The target was an MmcQ/YjbR family DNA-binding protein from Nitrospirota.

Target sequence: MPPSKKPPKHHHLLWVVEPLMEEPGYLQKPMFGCLAIYVHYRLMLLMCSGEEPWNGLLIPTDHQFHDSIREEWPDVVQHPVLKKWLYLQETCENFENVAGDIVEAIRINDNRFGVEPQVKKNRRKTTKTRTS

Starting minibinder sequence: HIKEVKIKFPNKTYTLAQKIRIASFQIFQDNMAESEGIYRFTLDGKTFQTELDKYAELKQFIMDGKEIDLDDFGGDFDAMIEYAAQQ

Predicted complex (target, then binder):
Amino acid sequence: MPPSKKPPKHHHLLWVVEPLMEEPGYLQKPMFGCLAIYVHYRLMLLMCSGEEPWNGLLIPTDHQFHDSIREEWPDVVQHPVLKKWLYLQETCENFENVAGDIVEAIRINDNRFGVEPQVKKNRRKTTKTRTS
Amino acid sequence: HIKEVKIKFPNKTYTLAQKIRIASFQIFQDNMAESEGIYRFTLDGKTFQTELDKYAELKQFIMDGKEIDLDDFGGDFDAMIEYAAQQ
């Protein structure tokens, strides 16, 4: 059982988000075997690995934005497992161009991208001293 | 308090390891307003109980009474779910 080896934080698609790395609220962290990318304190992209539908970019968003995003970038599809999110397949012929456009949209704070992490940030502080 | 959840799968065959990953994401996606907590669900007739932390990271399962901890796998989620699926 070789579970003691920690995987490196590097992902082969990390070059995609280089333009975002200086933005406020940029953070990378592991999430369910993927690399989660936060920008402007919102979960903006995940980079997964393996076979379809995990190879490429998972694009957190809301159902209300699916049609608008997919109309603008037809290579982006609904993720077949995580139906609330969108997906850009790594093997897509236009992957580099479409990913670049999405990254630029994220950089300029296009409100169609990203989801707010709903962890109890400073509210309730894991102590329920306030009555609700 | 333990939250009972139902995990939805597309019309497709998945290994148990794949189902665990899908369940983790669906719990996170569906419960973003209360991401912390203890969640219970069933996959392939096995009962899972898991706790998500404040960043929605799944740290451990209890699978049919057996504790499976991400820290025992050095943070390698894929290794953990493959191990769980072989049990």

All structures and changes in binding described here were predicted by computer, and none was measured in an experiment.

In the first round, the binder mutation F73V was disfavored by the calculation. F73, in a loop, had only grazed target P3, yet with valine the binder could not be placed reliably on the target. So small a contact hardly explained this, and the ring may instead have supported the binder's own fold.

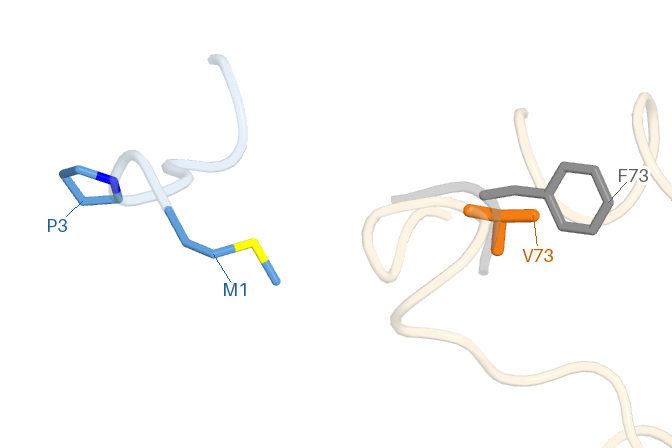
F73V near target M1 and P3, with the old side chain in gray, the new one in orange and target residues in blue. Each close-up shows one of several predicted models, with close polar atoms joined by dashes; the description keeps to bonds found in a majority of the models.

K54E, in round two, was expected to enhance affinity greatly, and this variant became the parent sequence. The loop lysine had rested against target V119, whereas glutamate lay against both Q118 and V119. Binder S35 and E36 also gained hydrogen bonds to Q118, although binder F25 and L58 lost touch with target W85 and F32, respectively. The benefit may have come from this wider engagement of Q118 more than from the charge itself.

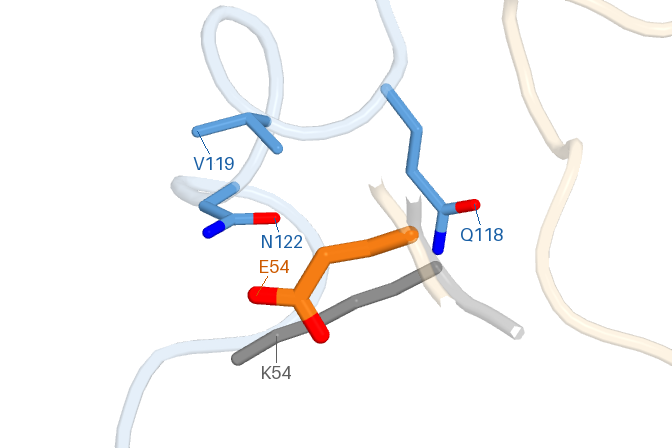
K54E beside target Q118, V119 and N122.

The calculation strongly disfavored F25V in round three. From the binder's first helix, F25 had reached into a hydrophobic pocket formed by target M31, F32, C34, L46, W54 and L82. Valine met only L82, and binder M32 and S35 lost their hydrogen bonds to target Q118. The short side chain presumably left most of the pocket empty.

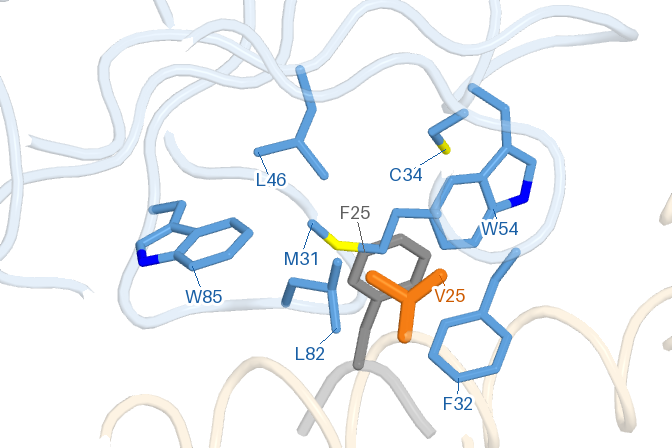
F25V among target M31, F32, C34, L46, W54, L82 and W85.

Round four introduced E34K, which was expected to reduce affinity. The loop glutamate had made only glancing contact with target Q118, and lysine found no lasting partner. Its binder neighbors S35 and E36 lost their hydrogen bonds to Q118, suggesting that a peripheral residue could matter through the positioning of its loop.

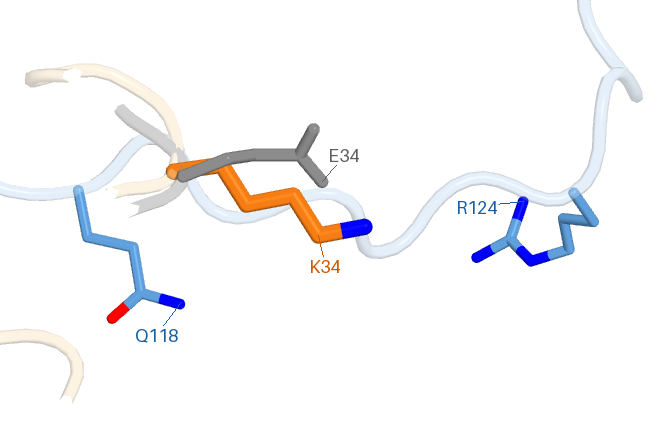
E34K with target Q118 and R124.

A large reduction in affinity was expected from E36Y in round five. Glutamate had formed a backbone hydrogen bond with target Q118, while tyrosine made no persistent contact. Binder S35 also let go of Q118, and binder Q29 of target L82. Although a backbone bond requires no particular side chain, the bulky ring may have changed the loop shape that allowed it.

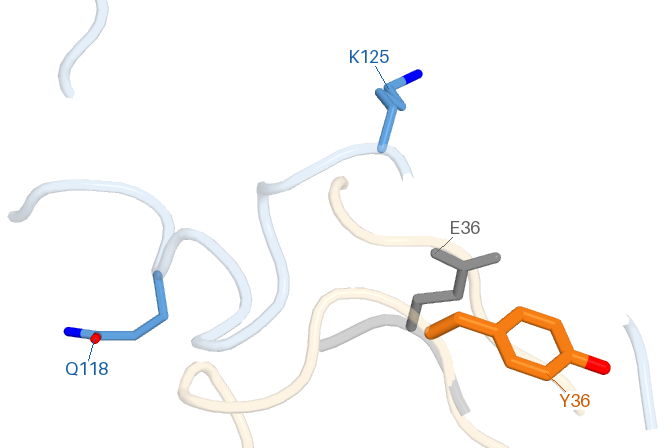
E36Y with target Q118 and K125.

In round six, Y14H was heavily disfavored by the calculation. The loop tyrosine had brushed target V81, and histidine did not maintain even that contact. The hydrogen bonds from binder S35 and E36 to target Q118 disappeared again. The local change seemed too small for the penalty, so an indirect effect on the binder's shape was plausible.

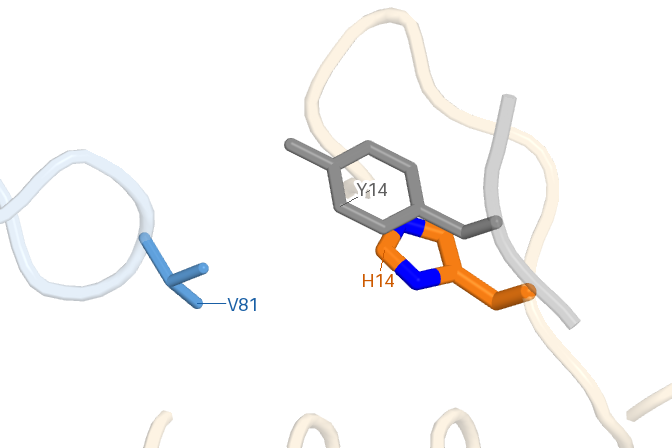
Y14H near target V81.

Q29M, in round seven, was expected to reduce affinity sharply. Glutamine, in the first helix, had nestled against target L82, K84 and W85, but the methionine variant had no dependable binding arrangement. Methionine is similar in length and lacks the amide, which suggested that a polar tip mattered despite the partly hydrophobic surroundings.

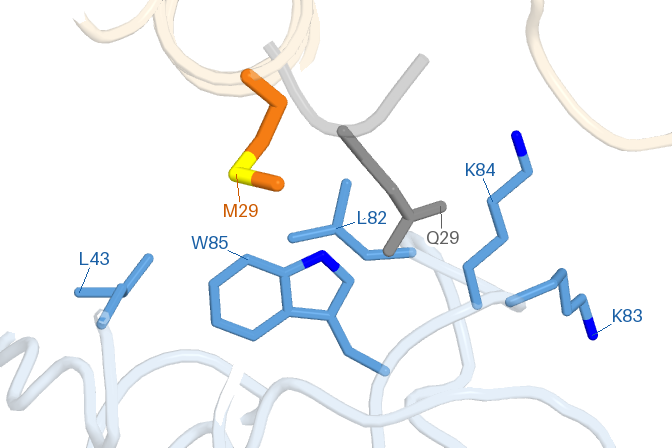
Q29M with target L43, L82, K83, K84 and W85.

The calculation favored R21K in round eight, and the mutation joined K54E in the parent sequence. Both arginine and lysine leaned from the first helix against target W54. A long, positively charged side chain can suit the electron-rich face of a tryptophan, but the unchanged contact did not reveal why lysine was preferred.

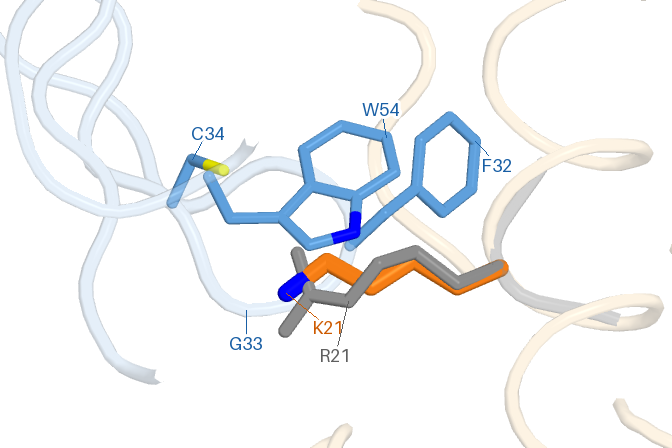
R21K beside target W54, F32, G33 and C34.

In round nine, S35V was expected to enhance affinity and was carried forward. The loop serine had hydrogen bonded to target Q118, whereas valine had no stable contact with the target. Binder A56 came against target F32, but hydrogen bonds from binder Q26 to target V81 and from binder M32 to Q118 were lost. These exchanges did not readily explain the gain; branched valine may have usefully restricted the loop.

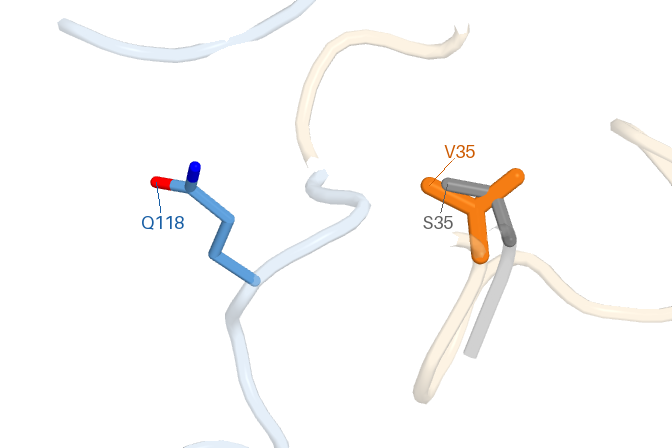
S35V near target Q118.

Round ten brought K21I, which the calculation strongly disfavored. Isoleucine failed to keep the contact that lysine had made with target W54. Since arginine had also made it, this helical position appeared to need reach, positive charge or both, and hydrophobicity was no substitute.

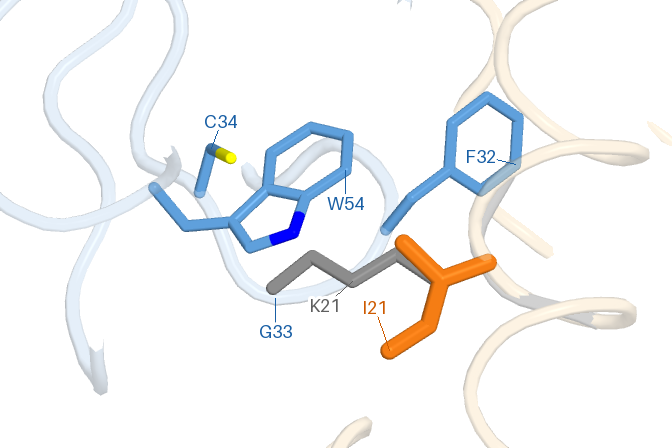
K21I with target W54, F32, G33 and C34.

E54K, in round eleven, left the expected affinity essentially unchanged, and the parent sequence kept glutamate. By then binder E54 only skimmed target Q118, and lysine held no regular contact. Binder A56 gained a contact with target M31 as binder P10 lost one with target V81. The large advantage of glutamate in round two apparently depended on a background that R21K/S35V had since altered.

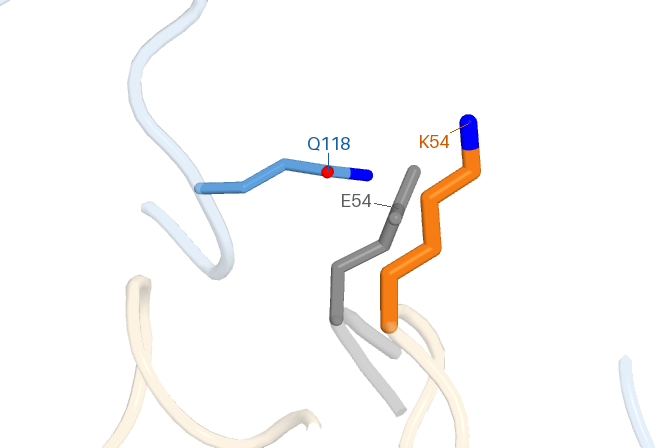
E54K near target Q118.

In round twelve, Q29Y was expected to reduce affinity substantially. Glutamine had lain against target L82 and W85; tyrosine met K84 and W85 instead, and the binder shifted on the target. The ring probably could not fit in the original arrangement. Together with Q29M, this pointed to a site suited to a slender, polar side chain.

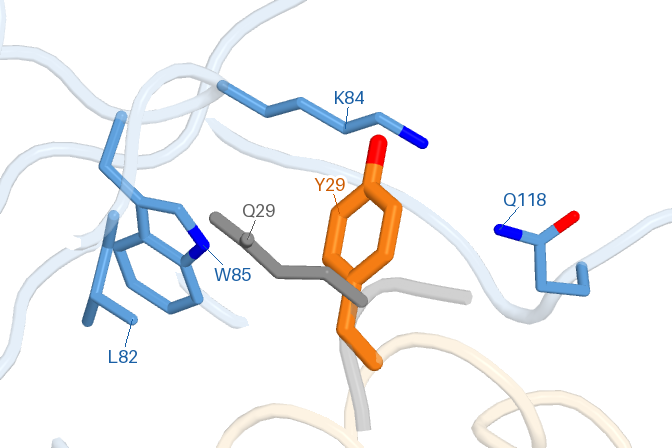
Q29Y with target L82, K84, W85 and Q118.

M32F was disfavored by the calculation in round thirteen. The loop methionine had contacted target V115, and phenylalanine extended this to E116 and P117, while binder Q18 gained a hydrogen bond to target E51. The added contacts did not account for the outcome, though a rigid ring may have adapted less well than flexible methionine to this target loop.

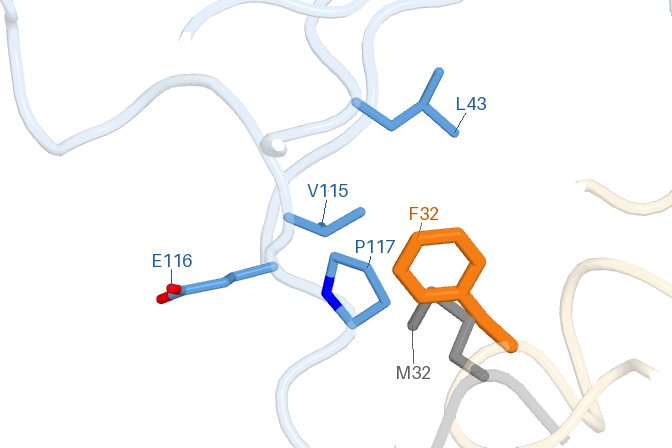
M32F beside target L43, V115, E116 and P117.

Reduced affinity was also expected from M32W in round fourteen. Tryptophan kept methionine's contact with target V115, added one with E116 and hydrogen bonded to the E116 backbone, but binder P10 parted from target V81. Both aromatic replacements thus touched more of the target locally and were still predicted to bind less well.

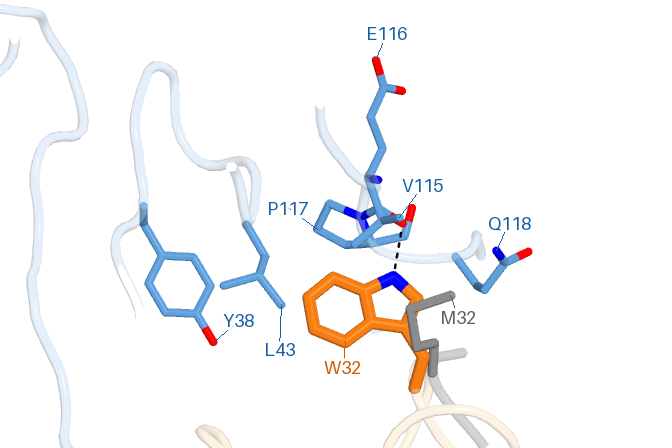
M32W with target Y38, L43 and V115 through Q118.

In round fifteen, the calculation heavily disfavored F77L. From the binder's second helix, phenylalanine had covered target F32 and G33, and with leucine the binder's placement became uncertain. A flat ring can lie against another aromatic residue and over the backbone exposed at a glycine, a fit that leucine probably could not reproduce.

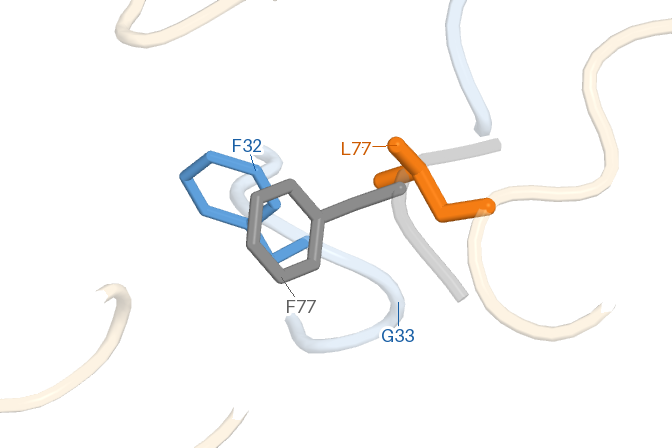
F77L beside target F32 and G33.

F28A, in round sixteen, was expected to enhance affinity and entered the parent sequence. Phenylalanine, in the first helix, had touched target M31, L43 and W85, whereas alanine only grazed F32. Binder Q26 and Q29, however, gained hydrogen bonds to the backbones of target V81 and L82, respectively. Binder M32 exchanged target V115 for W85, and binder A56 left target F32. Removing the ring may have let the helix settle closer to the target loop carrying V81 and L82.

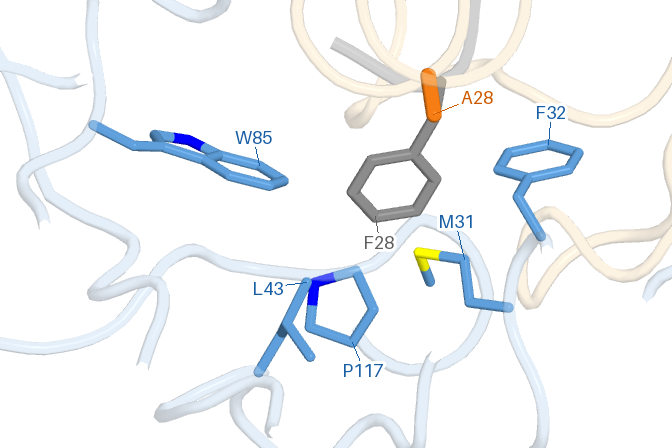
F28A among target M31, F32, L43, W85 and P117.

Round seventeen tested V35K, which was disfavored by the calculation. In the new parent sequence, V35 had a backbone hydrogen bond to target Q118, which lysine touched only lightly. Binder E36 and E54 lost their contacts with Q118 as well. As with E34K, a lysine in this loop may have been poorly suited to the target's basic C-terminal region.

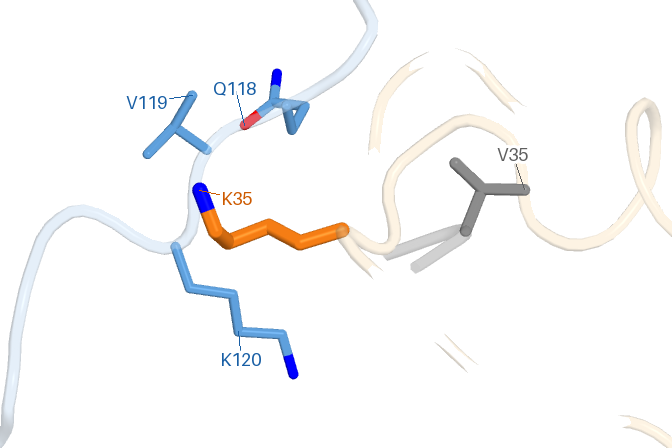
V35K near target Q118, V119 and K120, with the old binder superimposed on the new pose.

In round eighteen, F77V was expected to reduce affinity. Valine retained phenylalanine's contact with target F32 but not with G33, and new contacts from binder M32 to target L43 and binder L58 to target F32 evidently did not compensate. This again suggested a need for the flat ring, although the contacts did not explain why valine cost less than leucine had in an earlier parent sequence.

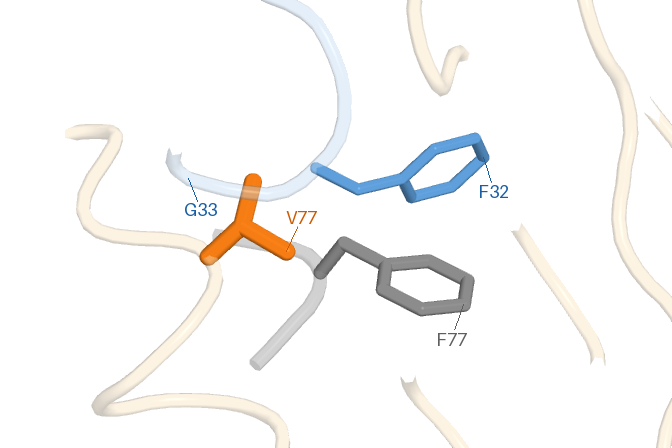
F77V beside target F32 and G33.

The best design overall carried R21K/F28A/S35V/K54E. Its interface was modelled with confidence, and its predicted affinity was far higher than that of the starting minibinder.

Final sequence: HIKEVKIKFPNKTYTLAQKIKIASFQIAQDNMAEVEGIYRFTLDGKTFQTELDEYAELKQFIMDGKEIDLDDFGGDFDAMIEYAAQQ

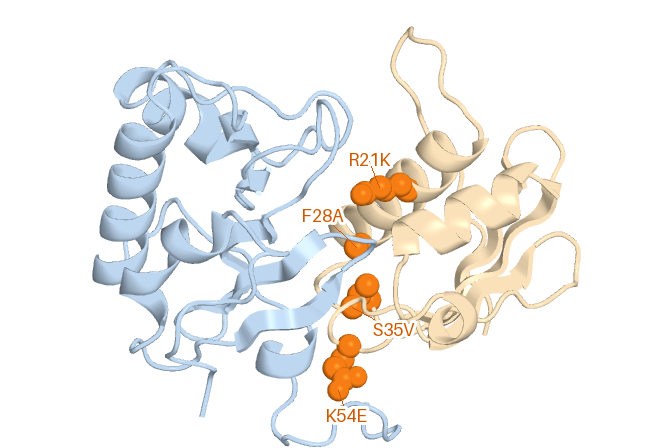
The whole final complex, with the target in pale blue, the binder in pale orange and the side chains of R21K/F28A/S35V/K54E as orange spheres.

Taken together, the predictions favored a binder with two aromatic anchors: F25 in the pocket lined by target M31, F32, C34, L46, W54 and L82, and F77 over target F32 and G33. Along the binder's first helix, they favored a long, positively charged residue at position 21, preferably lysine, against target W54, and glutamine at 29 against target L82, K84 and W85. A small residue at 28 was preferred, and came with hydrogen bonds from binder Q26 and Q29 to the target backbone. Around target Q118, the calculation favored flexible methionine at binder position 32, valine at 35 and glutamate at 34 and 36, with M32, V35 and E36 all making backbone hydrogen bonds to Q118 in the final model. Glutamate at binder position 54 was much preferred to lysine in one background and made little difference in another.

The changes to avoid in the binder, according to the predictions, were aliphatic replacements of either anchor, isoleucine at 21, methionine or tyrosine at 29, aromatic rings at 32 or 36, and lysine at 34 or 35. The calculation also favored keeping binder Y14 and F73, even though both had little direct contact with the target.